The target is the molybdopterin synthase sulfur carrier subunit.

Target sequence: MVTIHLFGMTKMLAGNQGTLSLSLHDGKRVKDLVSVIDAAYPKIGELLQKKKVLVSVNQEIAHEDLEVKDGDEIALLPPFAGGSEGC

Starting antibody Fv, with heavy chain (HC) and light chain (LC) each numbered sequentially: VH: QVQLQQSGPRLVRPSQTLSLTCAISGDSVSRTLVDWSWIRQSPSRGLEWLGRTYYFESWRNDYAVSVKSRITVNPDTSRNQFTLQLNSVTPEDTALYYCARISWGSSYKDGNNKAYWGQGTLVTVSS VL: QSALTQPASVSGSPGQSITISCTGTSSDPDLVIGGNWYQQHPDKAPKVLLYEVNKRPSGVSSRFSGSKSGNTASLTISGLQAEDQADYHCSSVTFDSNLVFGGGTKLTVL

A model of the two together, with the target as the first chain:
């Protein structure tokens, strides 16, 4: 069982859920996580497969072969716009 | 600190290609979890996002539907810059063009991520 | 024609509250209303005012707040001040991860 944090567009596509709890069978790699997401949330899965939404594990970009462990902080990162000033 | 400096022609004739360059200082065009976008602004259409390039495993592009058939956004890692090419321009492409670095996702650890915009380039498409 | 509709202008007096709406059209099923707002003063690039509906970047006054209901995001400015006179743009992301902007709202402070 892994918990995935959702932000912006991915949160909205998941019915405004801020987190998902998903079970992985055999194999605990990012690509296995993406397959489970794609089955449950096809719109989010499509964005992940096209790299229009990225996966982070422990605040680093995660590639498909990275092993996912219990306790890892997992997030789906959609694009968003920012301004030139904010400080 | 990150700065984006634009350059390129201010007058382009119809049917030609509009080319703009955005030079980056204080950061790398290869930085992950950001994209490098072009956005334009005109009185008739307001702000329009045109497209972006970004790096994840390889260079990737996304383009707005309205310009997808005419646009290319390319990184240039050796010069630490990125470019816009917009083919077959018409007077409707007259606008103030901005480049921008846009952060992906929301980061609660570092406080606020910032977007950085170039100074803007007013491009007139006219005979 | 923008997929996001904003009023062309709004006005208010100092100290009042005003609200600017941003509504997605029903004809674009791929539009996800994200609740991002930009403030733009004359001759300057836009700057982020709100993201994720109601979150403020560091340095943005708490007088700016946001909400979303159904297909409409709203920006509220309380305690209106003269320097709030600017253009305000909403933006959202489509299903294909493309950014879209509303047509913009000119705020006049009377």
């Amino acid at each position: 069982m892994v918990t995935i944090h959702l932000f912006g567009m991915t949160k909205m596509l998941a019915g405004n859920q801020g987190t998902l709890s998903l079970s992985l069978h055999d194999g605990k790699r990012v690509k296995d996580l993406v397959s489970v997401i794609d089955a449950a949330y096809p719109k989010i899965g499509e964005l992940l497969q096209k790299k229009k939404v990225l996966v982070s594990v422990n605040q680093e970009i995660a590639h498909e072969d990275l092993e996912v462990k219990d306790g890892d902080e997992i997030a789906l990162l959609p694009p968003f716009a920012g301004g030139s000033e904010g400080c | 600190q990150v700065q984006l400096q634009q350059s390129g022609p201010r007058l382009v004739r119809p049917s030609q290609t509009l080319s703009l360059t955005c030079a980056i200082s204080g950061d790398s065009v290869s930085r992950t979890l950001v994209d490098w976008s072009w956005i334009r602004q005109s009185p008739s259409r307001g702000l329009e996002w045109l497209g972006r390039t970004y790096y994840f495993e390889s260079w990737r592009n996304d383009y707005a539907v309205s310009v997808k058939s005419r646009i290319t956004v390319n990184p240039d890692t050796s010069r630490n810059q990125f470019t816009l090419q917009l083919n077959s321009v018409t007077p409707e492409d007259t606008a103030l063009y901005y480049c921008a670095r846009i952060s992906w996702g929301s980061s609660y650890k570092d406080g606020n991520n910032k977007a950085y915009w170039g100074q803007g380039t007013l491009v007139t498409v006219s005979s | 024609q923008s997929a996001l509709t904003q009023p062309a202008s709004v006005s208010g007096s100092p100290g009042q509250s005003i609200t600017i709406s941003c509504t997605g059209t029903s004809s674009d099923p791929d539009l996800v209303i994200g609740g991002n707002w930009y403030q733009q003063h004359p001759d300057k690039a836009p700057k982020v005012l709100l993201y994720e509906v109601n979150k403020r970047p560091s340095g943005v006054s708490s007088r700016f707040s946001g909400s979303k209901s159904g297909n409409t995001a709203s920006l509220t400015i309380s305690g209106l001040q003269a320097e709030d006179q600017a253009d305000y743009h909403c933006s959202s992301v489509t299903f294909d991860s493309n950014l879209v902007f509303g047509g913009g709202t000119k705020l006049t402070v009377l």

Nothing here is measured in the laboratory; all structures and mutation effects are computational predictions.

## Round 1: LC S97->R

After LC S97->R, the binder is predicted to hold the target far more loosely than the parent sequence, the best design so far, does. In CDR-L3, LC S97 hydrogen-bonds to the backbone of target K52 and rests against target K52 and P79. The variant cannot be placed reliably, but arginine plausibly crowds this site and brings positive charge beside a lysine. Serine is retained.

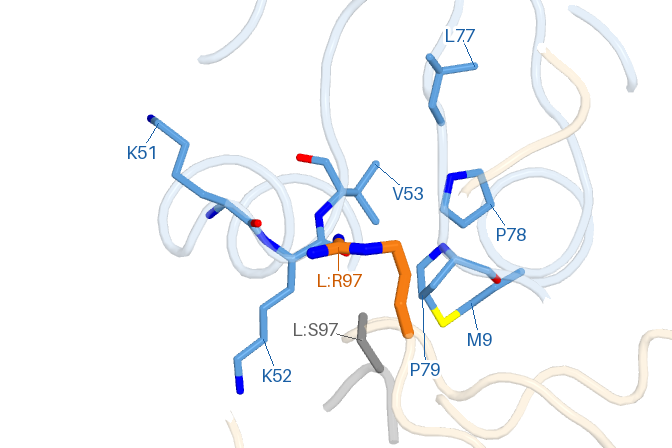
LC S97->R overlaid on the parent pose, with the old side chain gray, the new one orange and target residues, including K52 and P79, blue. The close-ups each come from a single predicted structure, whose polar contacts are dashed; the discussion ignores those that don't recur across predictions.

## Round 2: LC D96->Y

After LC D96->Y, the predicted affinity for the target is lower. This CDR-L3 aspartate only grazes target K52, and the tyrosine variant has no dependable binding geometry, so contacts explain little. A negative charge near the lysine may help even without close contact. The parent sequence is unchanged.

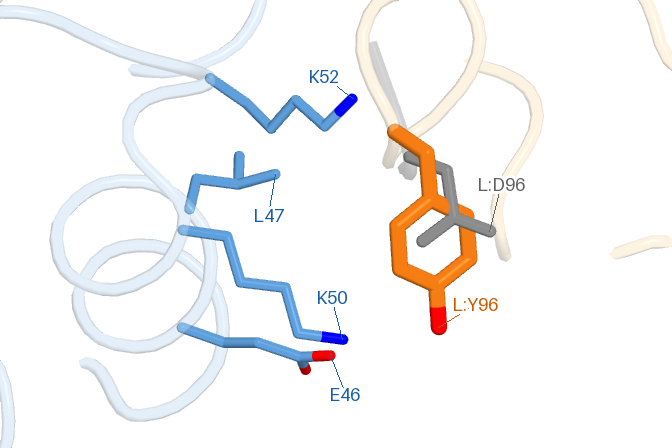
LC D96->Y with target E46, L47, K50 and K52.

## Round 3: HC R60->K

The HC R60->K variant shows decreased computed affinity relative to the parent sequence. HC R60, in CDR-H2, lies against target K51; with lysine, the arrangement of the complex becomes uncertain. Because the positive charge is preserved, the reach or flat guanidinium group of arginine may be what matters. Arginine stays.

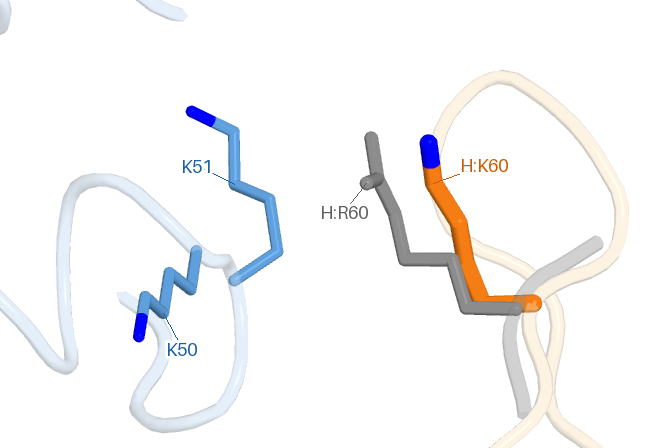
HC R60->K overlaid on the parent pose, beside target K50 and K51.

## Round 4: HC I102->L

With HC I102->L, the binder is expected to grip the target more tightly than the parent sequence does. Both side chains contact target F80 from CDR-H3, but leucine branches farther from the backbone and may fit the ring better. Along the loop, HC S106 moves from target F7 to A81, and HC S107 takes over the contact with target F7. HC Y108 trades a hydrogen bond with target E73 for one with the backbone of target Q59, which HC K109 no longer touches. The mutation is carried forward.

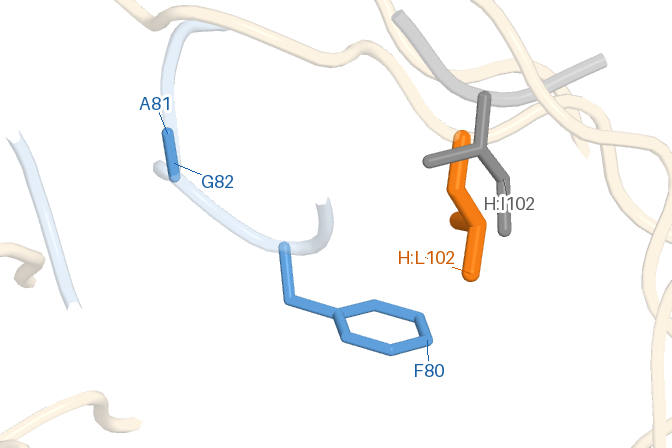
HC I102->L with target F80, A81 and G82.

## Round 5: HC W104->D

After HC W104->D, the modelled affinity is lower. The CDR-H3 tryptophan spans target K52, L54, P78 and P79, whereas aspartate makes no lasting contact and the binder docks differently. A small charged group is probably a poor substitute for a broad ring on this largely nonpolar patch. Tryptophan is kept.

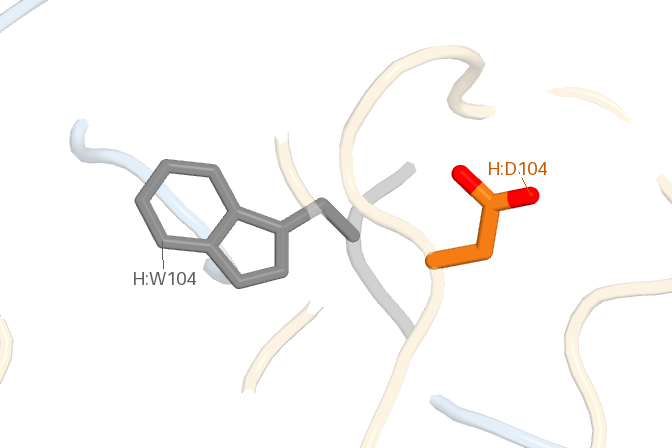
HC W104->D with the parent binder overlaid on the variant's pose and no target residue within drawing range.

## Round 6: HC K114->Y

For variant HC K114->Y, predicted affinity decreases relative to the parent sequence. Lysine at this CDR-H3 position touches target G86, and tyrosine adds target S84. HC Y108 also gains contacts with target F7 and E73. However, HC W49 and R52 both lose target F80, and HC F56 loses target H63. These losses may outweigh the added contact with the target's glycine-rich tail, and the mutation is dropped.

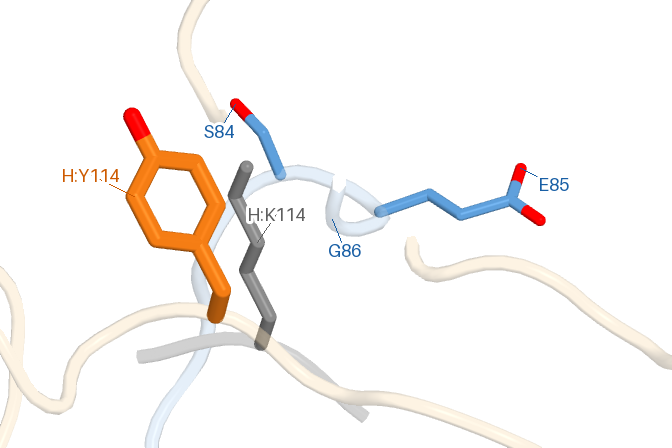
HC K114->Y with target S84, E85 and G86.

## Round 7: LC D96->G

After LC D96->G, the binder's predicted hold on the target is looser than that of the parent sequence. LC D96 now hydrogen-bonds through its backbone to target K52, which glycine merely brushes. In CDR-H3, HC Y108 replaces HC S107 against target F7 and loses its bond to target Q59. Glycine may loosen CDR-L3, but loss of negative charge near the target's lysines would account for both this result and the tyrosine one. Aspartate remains.

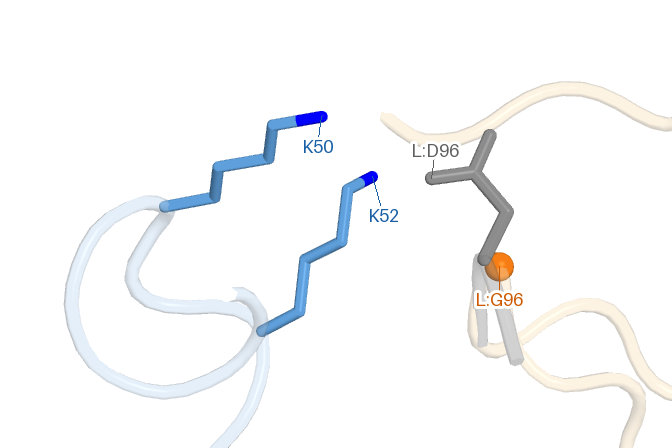
LC D96->G with target K50 and K52.

## Round 8: HC Y54->L

After HC Y54->L, the computed affinity is much lower. The CDR-H2 tyrosine hydrogen-bonds to the backbone of target K51; leucine, shorter and without a hydroxyl, finds no stable partner. Among other shifts, HC L33 moves from target L77 to L54, HC W49 loses target F80, and HC R52 loses target P79. The hydrogen bond therefore appears to help position the surrounding interface. Tyrosine is retained.

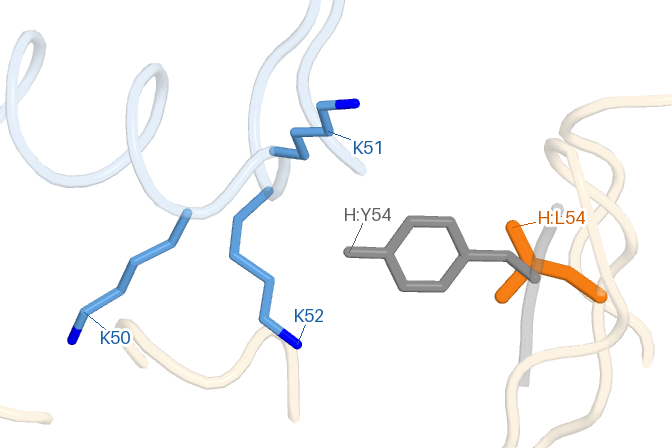
HC Y54->L with target K50, K51 and K52.

## Round 9: LC E52->T

The LC E52->T variant has sharply decreased predicted affinity relative to the parent sequence. In CDR-L2, glutamate sits against target G8 and hydrogen-bonds to its backbone. No trustworthy complex emerges for threonine, which is probably too short to make that bond and lacks a charge to complement nearby target K11. The parent sequence stands.

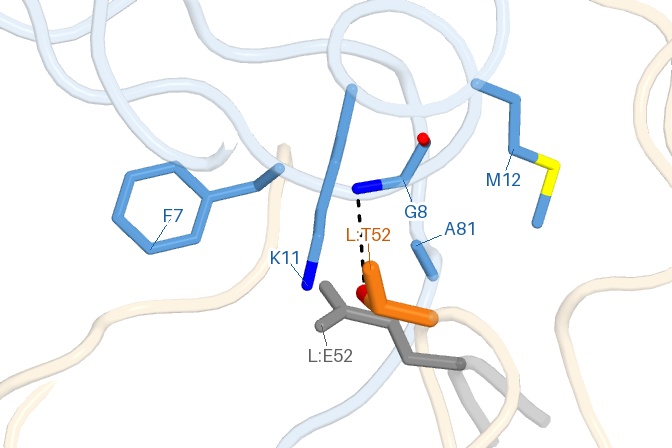
LC E52->T with target F7, G8, K11, M12 and A81.

## Round 10: HC R60->G

With HC R60->G, the binder is predicted to hold on far more loosely than the parent sequence does. Glycine removes the side chain that meets target K51, and the variant's placement is unresolved. Together with the lysine result, this suggests that the site depends on the length and shape of arginine, which is again kept.

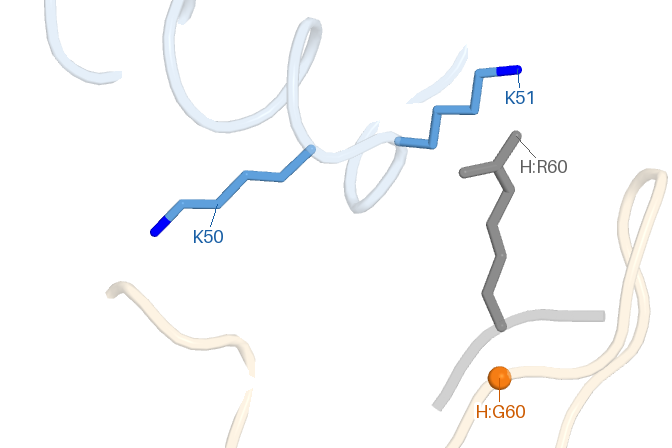
HC R60->G with target K50 and K51.

## Round 11: LC V93->L

After LC V93->L, the expected affinity is lower. Valine in CDR-L3 contacts target M9 and F80, while leucine contacts target M9 and P79. HC W49, R52 and L102 all lose target F80 as well. The larger side chain seems to disturb the pocket that the two chains form around this ring, so valine stays.

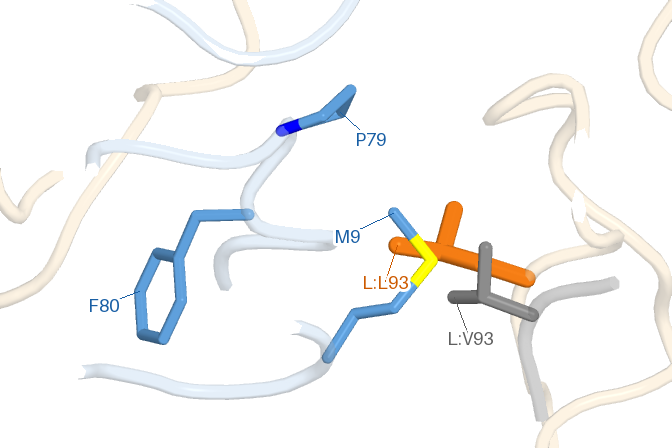
LC V93->L with target M9, P79 and F80.

## Round 12: HC Y108->F

For variant HC Y108->F, computed affinity roughly matches that of the parent sequence. The CDR-H3 tyrosine lies against target S56, Q59 and L77 and hydrogen-bonds to the backbones of target Q59 and E60. Phenylalanine keeps no persistent contact, and HC S107 loses target F7. The contacts do not explain the neutral result, although the changing partners of HC Y108 in earlier rounds suggest a mobile segment that contributes little. The mutation is not adopted.

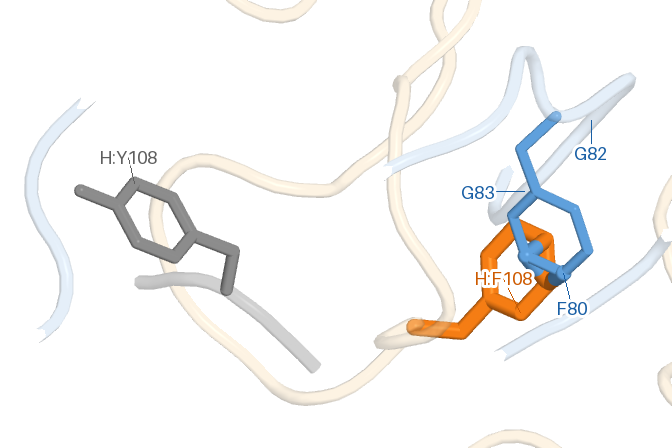
HC Y108->F with the parent binder overlaid on the variant's pose, showing target F80, G82 and G83.

## Round 13: HC F56->Y

After HC F56->Y, the binder is modelled to hold the target about as tightly as the parent sequence does. Either ring at this CDR-H2 position covers target K51, L54 and I61. Tyrosine gives up target H63 but hydrogen-bonds to the backbones of target V55 and A62. HC E57 exchanges its bond to target H63 for a salt bridge with target K51 and a bond to the backbone of target E64, while HC W49 and R52 lose target F80. Gains and losses plausibly cancel, and phenylalanine remains.

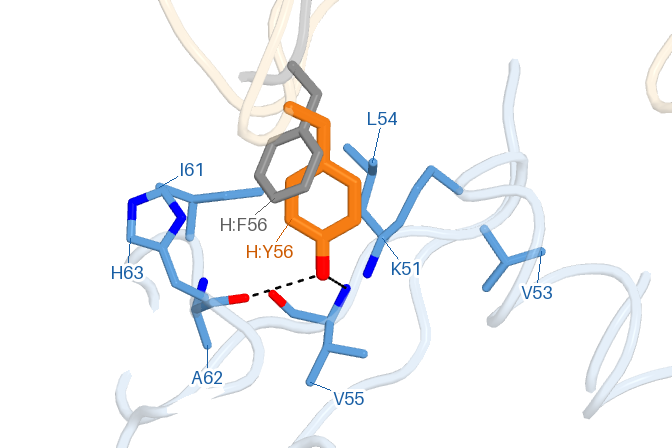
HC F56->Y with target residues including K51, L54, V55, I61, A62 and H63.

## Round 14: HC R52->W

After HC R52->W, the predicted affinity is far lower. This CDR-H2 arginine lies along target P79 and F80, and the tryptophan variant yields no reliable docking. A rigid, bulky ring may not fit a space that the flexible arginine chain can follow. The mutation is discarded.

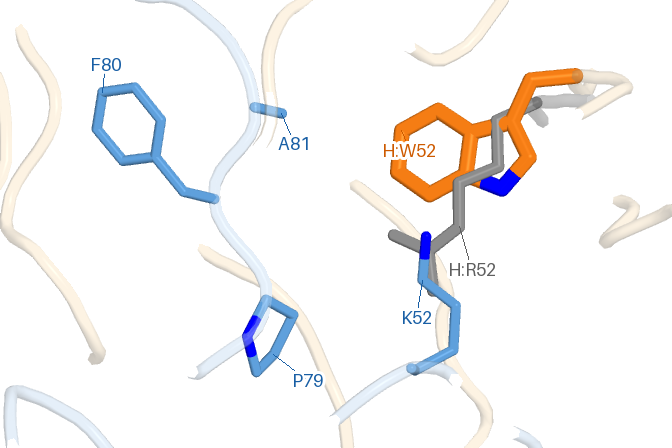
HC R52->W with target K52, P79, F80 and A81.

## Round 15: LC F95->I

The LC F95->I variant shows increased computed affinity relative to the parent sequence. Phenylalanine in CDR-L3 touches target L13 and K43, and isoleucine keeps only the latter. Meanwhile, HC S106 returns from target A81 to F7, replacing HC S107 there. These contacts do not readily explain the gain, though a smaller aliphatic side chain may sit more easily against the target's helices. The mutation joins HC I102->L in the parent sequence.

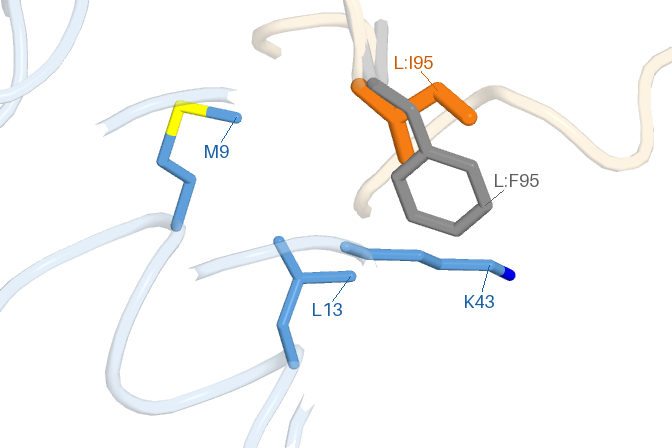
LC F95->I with target M9, L13 and K43.

## Round 16: LC G34->L

After LC G34->L, the binder is predicted to hold the target more tightly than the parent sequence does. Glycine in CDR-L1 has no consistent contact, whereas leucine reaches target G8 and M9. LC N36 also gains a hydrogen bond to the backbone of target F80. Leucine probably fills unused space beside the nonpolar methionine and may steady the loop. The mutation is kept.

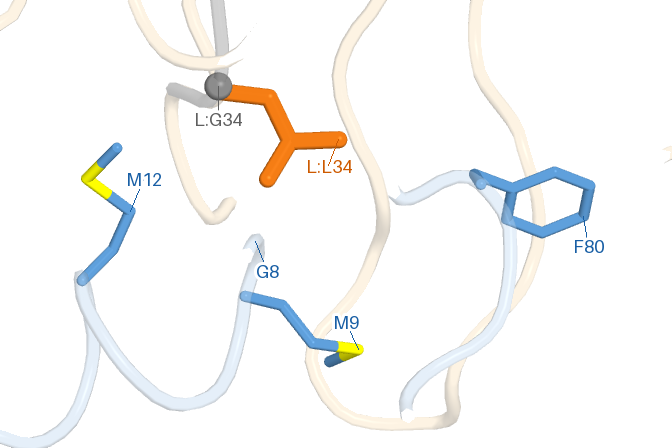
LC G34->L with target G8, M9, M12 and F80.

## Final design and target preferences

The best design carries HC I102->L + LC F95->I + LC G34->L, and its predicted binding is far stronger than that of the starting Fv.

Final sequence: VH: QVQLQQSGPRLVRPSQTLSLTCAISGDSVSRTLVDWSWIRQSPSRGLEWLGRTYYFESWRNDYAVSVKSRITVNPDTSRNQFTLQLNSVTPEDTALYYCARLSWGSSYKDGNNKAYWGQGTLVTVSS VL: QSALTQPASVSGSPGQSITISCTGTSSDPDLVILGNWYQQHPDKAPKVLLYEVNKRPSGVSSRFSGSKSGNTASLTISGLQAEDQADYHCSSVTIDSNLVFGGGTKLTVL

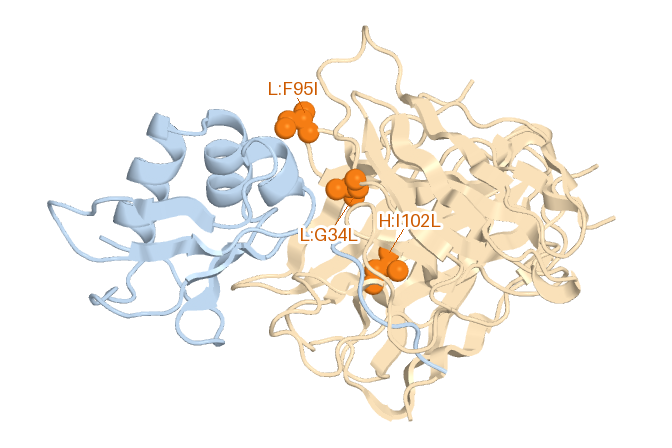
The whole final complex, with the target pale blue, the binder pale orange and the side chains that differ from the start as orange spheres.

The predictions favor a closely fitted pocket around target F80, lined by HC W49, R52 and L102 and by LC V93 and L99. Shape appears to matter more than bulk: leucine is preferred to isoleucine at HC 102, but valine to leucine at LC 93. Beside the pocket, the large ring of HC W104 covers target K52, L54, P78 and P79, while HC S103 and G105 pair with the target backbone. Near target M9, L13 and K43, medium aliphatic side chains are favored, with leucine at LC 34 and isoleucine at LC 95.

The favored polar anchors are HC Y54 and LC E52, which bond to the backbones of target K51 and G8, respectively. Acidic residues complement the target's lysines: in the final model, LC D96 forms salt bridges with target K50 and K52, HC D62 with target K52, and LC E52 with target K11. Arginine is nevertheless preferred at HC 60, apparently for its shape.

The predictions argue against removing these anchors, replacing HC W104 with a small acid, or introducing arginine at LC 97, tryptophan at HC 52 or tyrosine at HC 114. Phenylalanine and tyrosine are about equally acceptable at HC 56 and HC 108, so extra hydrogen bonds alone are not expected to ensure tighter binding.